Scientist: The target is a bacterial cold shock domain-containing protein, possibly just one domain of it: MPHPGRERGLVKWFDRRKHYGFIVRAGKPEIYVHRSAIQGQRLPRPGDLVEFSVEESARGPAAVEVSLIATGAEAAA

The starting antibody Fv is: VH: QVQLQQWGAGLLKPSETLSLTCGVYGESFRDQFWSWVRQPPGKRLEWIGEIFDEGDTNYHPSLKSRVTISLDMSKNQFSLNLTSVTAADTAVYFCARDPGYDSPKDAPWGQGTLVTVSS VL: DIQMTQSPSFVSASVGDRVTITCRASQGIDRALAWYQQKPGKAPKLVIYAASKLQSGVPSRFSGSGSGTEFTLTISSLQPEDFATYYCQHHFDTGSFGQGTKLEIK

This is the structural model for those sequences.
Amino acid sequence: MPHPGRERGLVKWFDRRKHYGFIVRAGKPEIYVHRSAIQGQRLPRPGDLVEFSVEESARGPAAVEVSLIATGAEAAA
Amino acid sequence: QVQLQQWGAGLLKPSETLSLTCGVYGESFRDQFWSWVRQPPGKRLEWIGEIFDEGDTNYHPSLKSRVTISLDMSKNQFSLNLTSVTAADTAVYFCARDPGYDSPKDAPWGQGTLVTVSS
Amino acid sequence: DIQMTQSPSFVSASVGDRVTITCRASQGIDRALAWYQQKPGKAPKLVIYAASKLQSGVPSRFSGSGSGTEFTLTISSLQPEDFATYYCQHHFDTGSFGQGTKLEIK
Repeated sequence: MPHPGRERGLVKWFDRRKHYGFIVRAGKPEIYVHRSAIQGQRLPRPGDLVEFSVEESARGPAAVEVSLIATGAEAAA
Repeated sequence: QVQLQQWGAGLLKPSETLSLTCGVYGESFRDQFWSWVRQPPGKRLEWIGEIFDEGDTNYHPSLKSRVTISLDMSKNQFSLNLTSVTAADTAVYFCARDPGYDSPKDAPWGQGTLVTVSS
Repeated sequence: DIQMTQSPSFVSASVGDRVTITCRASQGIDRALAWYQQKPGKAPKLVIYAASKLQSGVPSRFSGSGSGTEFTLTISSLQPEDFATYYCQHHFDTGSFGQGTKLEIK
């Protein structure tokens, strides 16, 4: 269950060459995530369950303070 | 603690291929971006490109046609090849680990290798 | 291609001074910005990462701020060992550097 003011979603894809990707949210548009907003050392992989806050930017809404909740294998269980 | 040591030939003739290797010592190669940067004498630092520990590369557009960065996981090394060199490629070349965003990681640089392209 | 422009290119200052260096990106780079210190004949050293986070072992007189397109590096009380050239670098998609700011003793 997400902390107050946080959302959860599944990583759709993350492009390691471009340093960004997108997160799928239930009932909301996909949200942009840049490498610089990701907590920890591990880069996101498709299917990861993540928790994040939403920040409005010049490029539209973006996920910030993105933390891993479960890897794709763990989340599939 | 991560330490980087680099080696390769420092004197080249025009049209030759520059080849440098960087050895990574101390810690994990995993989930890191490793880069090559150069600095012509008296000029700014110039980013050449990077490689992710699973082989993905990204190069500066102005060098993309001549640059290859490679990884050898078994030796914990990454390398730079720059083809068709000219005098404009004379610089000190550095290998480095890119800085992170969340945790304070060492961001070590190699000692630098002066590469001179003769006229 | 994201271009980084530093200002000023040159600072003449005395020990104890407060020095501010700015870096401007040609497009938004969020917090994907690092600051480096380089002394002659040496490899650069990371000072600030993620725009505002102090690298381990760097004195607390160094601080960074900014996001998006405008960034600053501040040295609150200049020390003799701080005379060097300072570079910003983005890591947003590539890794372009600014042209550098040379900080010299007045």

What is the site like?

Colleague: It is an arginine-rich surface of loops, strands and a short helix. Structures and outcomes here are computed, with each replacement's effect inferred from a predicted complex rather than measured. Numbering is sequential along each chain, and residues without a VH or VL label are the target's.

Scientist: The first trial pairs VH Asp56Leu with VH Asn58Gln, in CDR-H2. What happens?

Colleague: The pair is predicted to bind far worse. VH Asp56 starts with a salt bridge to Arg16, and VH Asn58 hydrogen-bonds to the Arg17 backbone. Leucine has no charge and glutamine is longer, so either could be responsible; the variant yields no reliable structure.

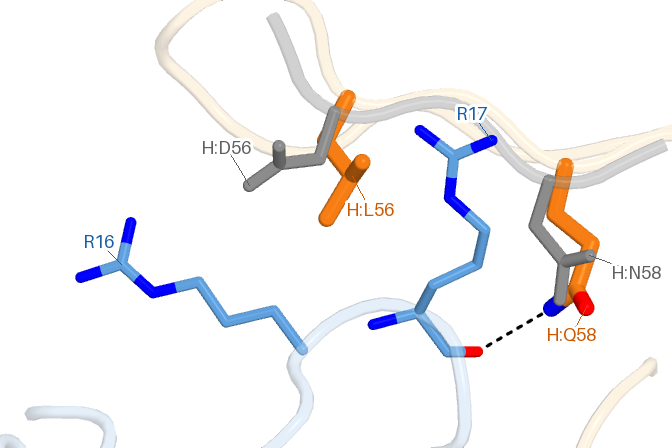
VH Asp56Leu and Asn58Gln near Arg16 and Arg17, with old side chains gray, new ones orange and target residues blue. Each close-up shows one of several predicted models, with close polar atoms joined by dashes; the description keeps to bonds found in a majority of the models.

Scientist: What about VH Tyr101Asn with VH Ser103Thr, in CDR-H3?

Colleague: Predicted binding stays about level. The tyrosine lies against Arg35 and Ser36; asparagine keeps the Ser36 contact and hydrogen-bonds to the Arg35 backbone, so the ring seems dispensable. Neither residue at VH 103 engages the target steadily.

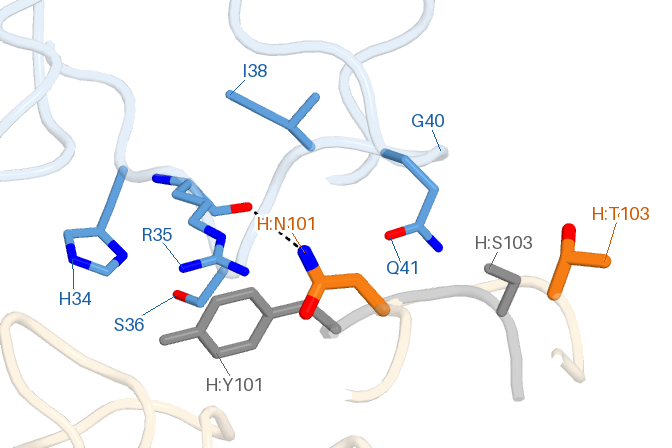
VH Tyr101Asn and Ser103Thr, with Arg35, Ser36 and Gln41.

Scientist: And VH Asn58Asp alone?

Colleague: It is predicted to bind far worse, with no dependable docking. Aspartate keeps the shape but cannot donate a hydrogen bond to the Arg17 backbone, a plausible cause. The starting sequence remains the working design.

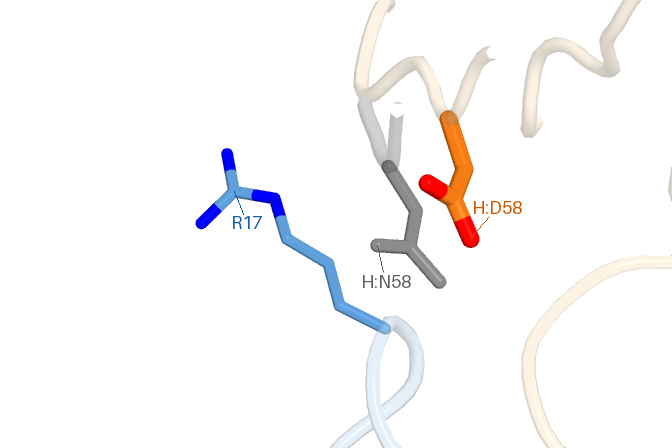
VH Asn58Asp beside Arg17.

Scientist: How do VH Asp98Thr and VH Tyr101Ala fare together?

Colleague: This version is predicted to bind better and becomes the working design. VH 98, previously without a steady partner, makes a backbone hydrogen bond to Arg35, as does VH Pro99. VH Ala101 nestles against Ser36, Ala37 and Ile38, and VL Asp30 gains a hydrogen bond to Tyr32. The loop may settle closer, though neither replacement can be credited alone.

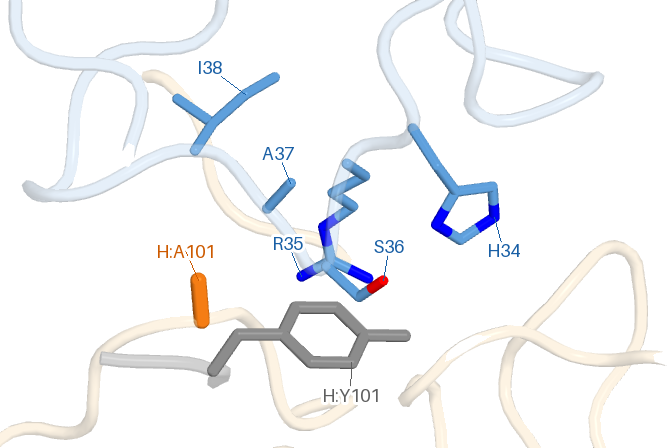
VH Tyr101Ala beside Arg35, Ser36, Ala37 and Ile38.

Scientist: What does VH Thr98Ala do from there?

Colleague: It makes little predicted difference. The backbone bond to Arg35 fades to a glancing contact, and VH Ala101 leaves Ser36, so neither interaction looks essential. Threonine stays.

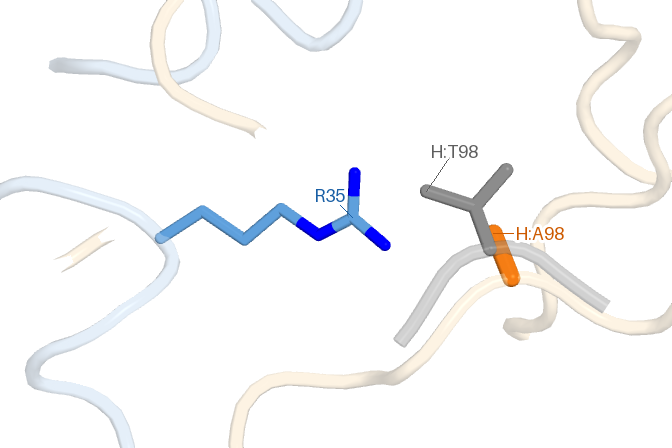
VH Thr98Ala near Arg35.

Scientist: What about VH Phe33Gln, in CDR-H1?

Colleague: That one is predicted to bind worse. The ring rests against Arg16, His19, Arg35 and Leu43, whereas glutamine offers a hydrogen bond to Arg35. Hydrogen bonds to Gly40, Gln41 and Arg35 disappear elsewhere, suggesting that the broad nonpolar ring helps seat neighbouring loops.

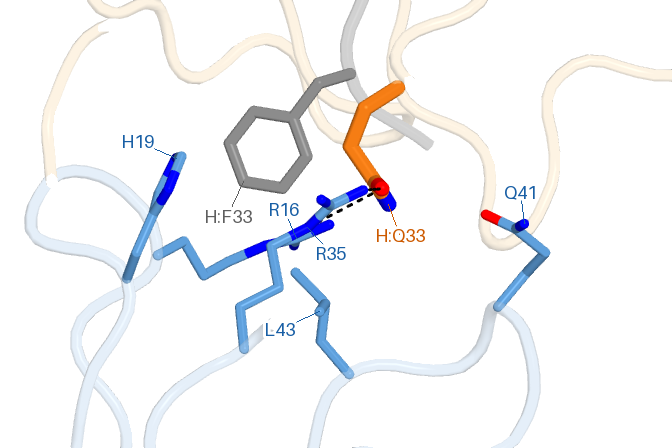
VH Phe33Gln among Arg16, His19, Arg35 and Leu43.

Scientist: And VL Ala32Tyr, in CDR-L1?

Colleague: Far worse binding is predicted, and no convincing complex forms. The alanine just brushes His34 and Ser36, so there may be too little room for a ring.

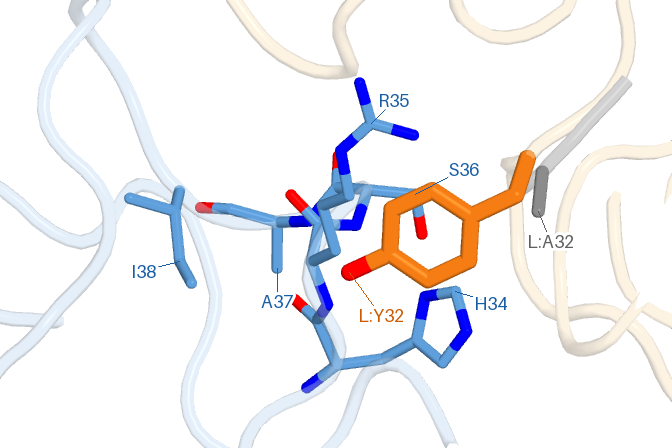
VL Ala32Tyr laid onto the earlier design's pose, near His34 and Ser36.

Scientist: How about VL Gly28Leu, in the same loop?

Colleague: It is predicted to bind better, so it joins the working design. Glycine only grazes Arg59; leucine lies against Ala58 and Arg59 and makes a backbone hydrogen bond to the latter. Covering the alanine and the arginine's nonpolar stem probably helps, although VH Thr57 loses its backbone bond to Arg17.

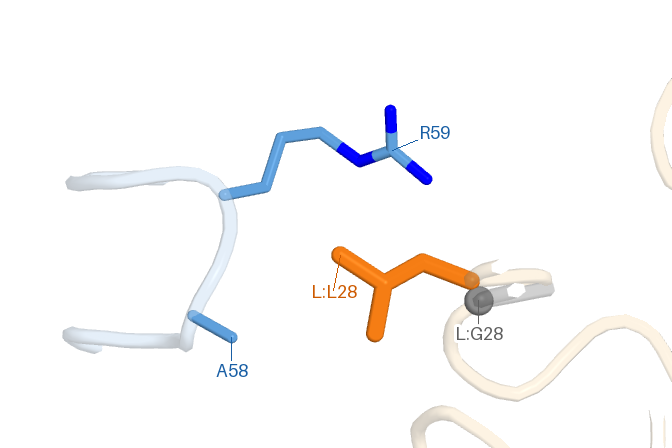
VL Gly28Leu beside Ala58 and Arg59.

Scientist: What comes of VH Pro99Phe?

Colleague: The prediction hardly moves, and proline stays. Either residue bonds to Arg35 through its backbone. Elsewhere, new contacts with Gln41 and His19 may offset losses at Arg16 and Arg45.

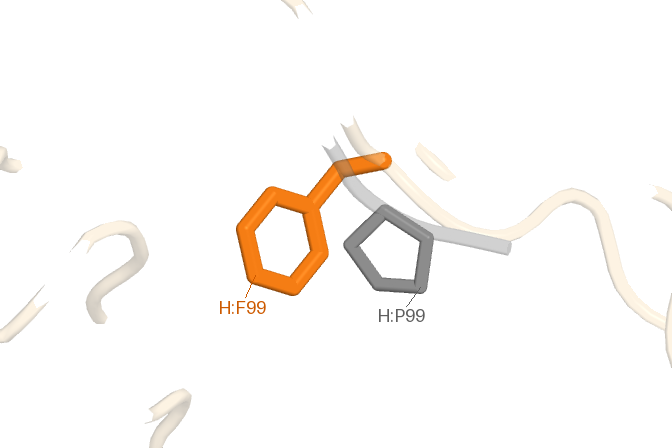
VH Pro99Phe, with no target residue close enough to draw.

Scientist: And VH Asp31Tyr with VL Asp30Trp?

Colleague: Together they are predicted to bind far worse, leaving no trustworthy arrangement. VH Asp31 touches Arg42 and forms a salt bridge with Arg45, while VL Asp30 pairs with Arg59 and hydrogen-bonds to Tyr32. Bulky neutral rings cannot supply those charges, but the two effects cannot be separated.

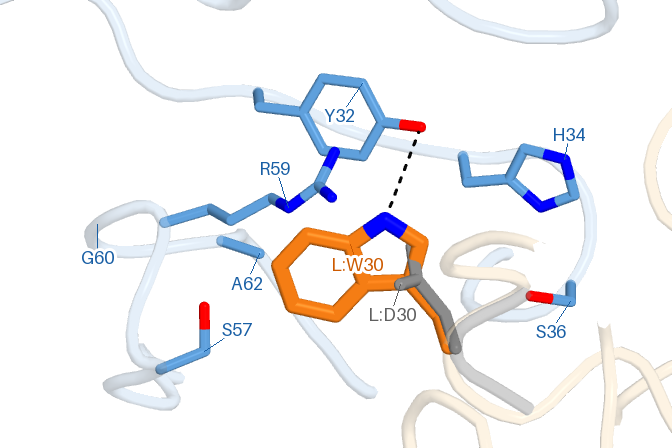
VL Asp30Trp near Tyr32, His34 and Arg59.

Scientist: Does VH Thr57Ala change anything?

Colleague: Predicted binding is much the same. Threonine skims Arg17, and alanine restores the backbone hydrogen bond there, apparently to little benefit. It is not carried forward.

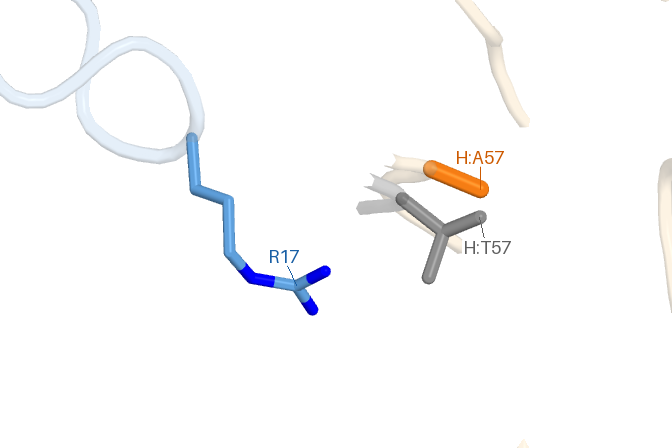
VH Thr57Ala beside Arg17.

Scientist: What about VH Asp102Asn?

Colleague: It comes out about even in the predictions. Both side chains sit against Gln39, but asparagine drops the hydrogen bond to the Gly40 backbone. That bond and the charge seem optional, though aspartate stays.

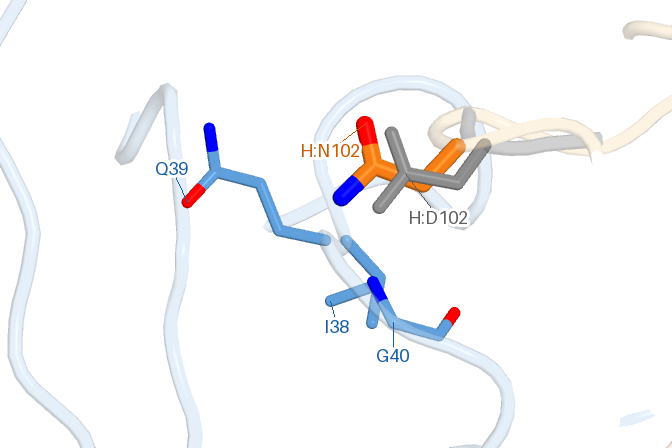
VH Asp102Asn near Ile38, Gln39 and Gly40.

Scientist: And VH Pro104His?

Colleague: No real change is predicted, which fits a position where neither residue has a lasting target contact. Proline stays.

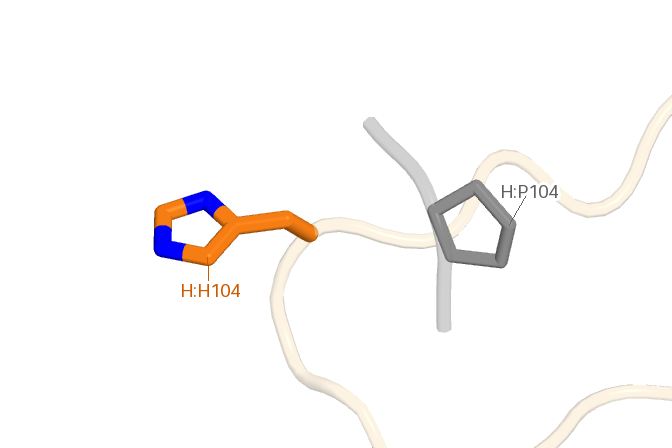
VH Pro104His, with the old binder laid onto the new pose and no target residue close enough to draw.

Scientist: How does VH Pro104Arg do alongside VL Arg31Tyr?

Colleague: The combination is predicted to bind worse. VH 104 still has no steady partner, while VL 31 trades a salt bridge with Glu55 for a hydrogen bond. The lost charge pair is the likelier cause, though an extra arginine could also be unfavourable with this positive site.

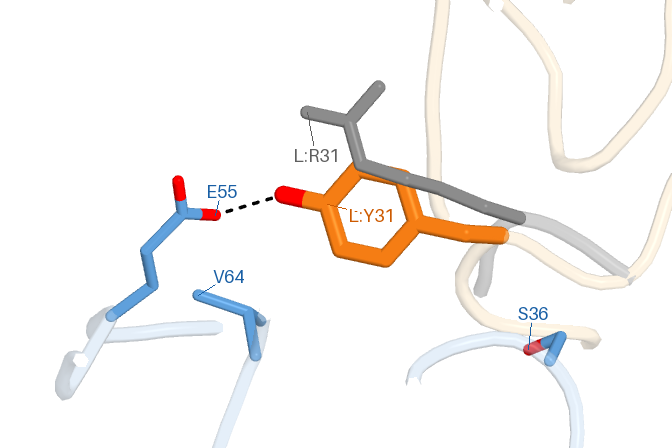
VL Arg31Tyr near Ser36, Glu55 and Val64.

Scientist: What happens with VH Phe52Asn, in CDR-H2?

Colleague: It is predicted to bind better and enters the working design. The ring presses on Arg16 and Leu43, which asparagine scarcely reaches. VH Glu50 swaps its His19 hydrogen bond for a salt bridge with Arg35. VH Asp31 gives up Arg45 and bonds to Gln41, backbone to backbone, and VH Phe33 moves from Arg16 to Gln41. The smaller residue may permit this rearrangement.

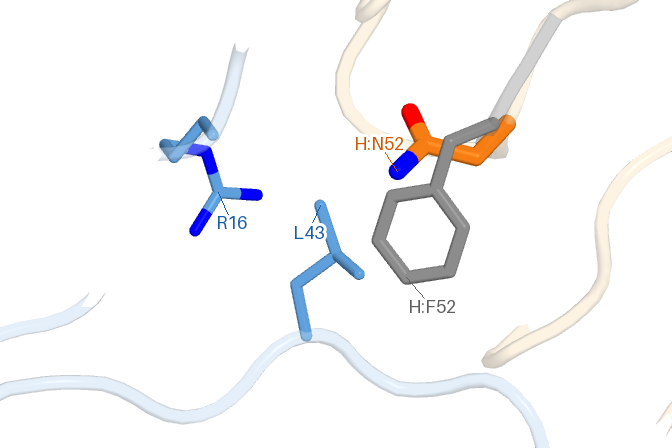
VH Phe52Asn near Arg16 and Leu43, with the old binder laid onto the new pose.

Scientist: And VH Gly100Pro?

Colleague: Here the prediction is for worse binding. Both residues just graze Gln41, so the contacts don't explain it. Proline may restrict a backbone that needs glycine's freedom.

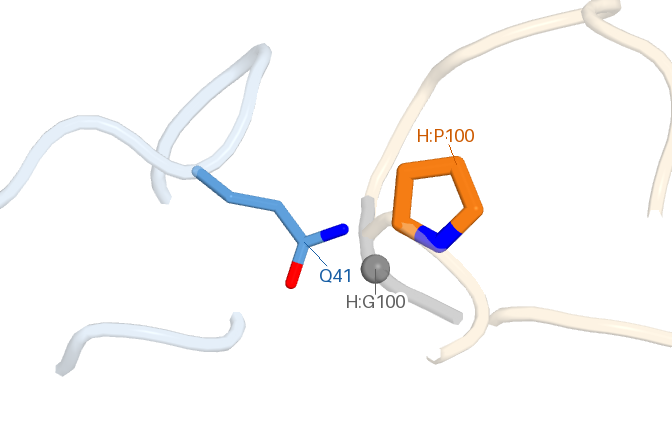
VH Gly100Pro near Gln41.

Scientist: What if VH Pro99Phe accompanies VH Gly100Pro?

Colleague: That too is predicted to bind worse than the working design. VH 99 goes from brushing Gln41 to lying against Arg35 and Ser36, VH 100 loses touch, and the binder shifts. Contacts with Arg45 and His19 return, but VH Arg30 nears the like-charged Arg45, and the VH Glu50 salt bridge and CDR-H1's contacts with Gln41 go. Phenylalanine does not appear to make up for the proline.

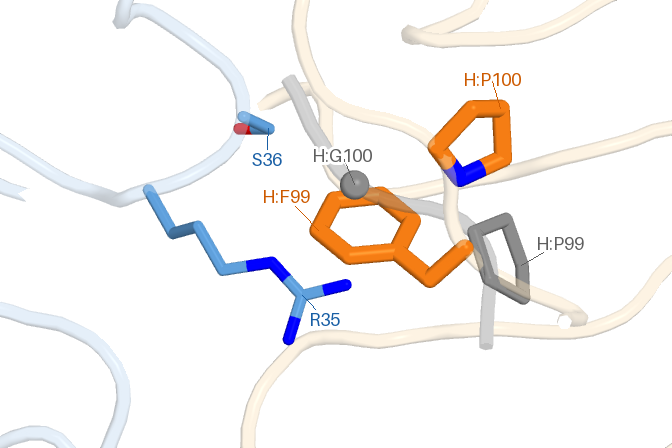
VH Pro99Phe and Gly100Pro near Arg35 and Ser36, with the old binder laid onto the new pose.

Scientist: Which design comes out best overall?

Colleague: The one carrying VH Phe52Asn, VH Asp98Thr, VH Tyr101Ala and VL Gly28Leu. It is predicted to bind far better than the start, with moderate confidence in the interface: VH: QVQLQQWGAGLLKPSETLSLTCGVYGESFRDQFWSWVRQPPGKRLEWIGEINDEGDTNYHPSLKSRVTISLDMSKNQFSLNLTSVTAADTAVYFCARTPGADSPKDAPWGQGTLVTVSS VL: DIQMTQSPSFVSASVGDRVTITCRASQLIDRALAWYQQKPGKAPKLVIYAASKLQSGVPSRFSGSGSGTEFTLTISSLQPEDFATYYCQHHFDTGSFGQGTKLEIK

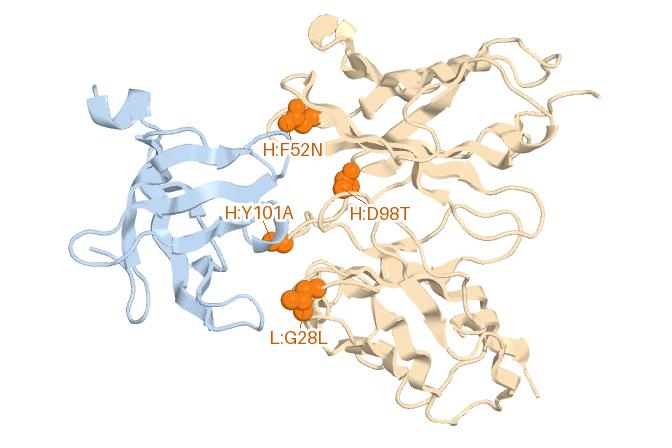
The final complex, with the target pale blue, the binder pale orange and side chains that differ from the start as orange spheres.

Scientist: So what does this target want from a binder?

Colleague: The predictions favor acidic residues facing its arginines: VH Glu50 at Arg35, VH Glu54 at Arg16 and Arg45, VH Asp56 at Arg16, and VL Asp30 at Arg59, with basic VL Arg31 opposite Glu55. These roles rest mostly on modelled contacts and paired replacements.

They also favor nonpolar cover: VH Phe33 over Arg35, Gln41 and Leu43, VL Leu28 against Ala58 and Arg59, and VL Phe92, never varied, on His34. Backbone hydrogen bonds from VH Asp31 and VH Thr98 hold Gln41. Asparagine beats phenylalanine at VH 52, and VH Ala101 does well paired with threonine or alanine at VH 98.

They argue against a bulky ring at VL 32, glutamine at VH 33, proline at VH 100, and replacing both VH Asp31 and VL Asp30 with aromatics. Even on this positive surface, added acid is not always favored: VH 58 is best left as asparagine.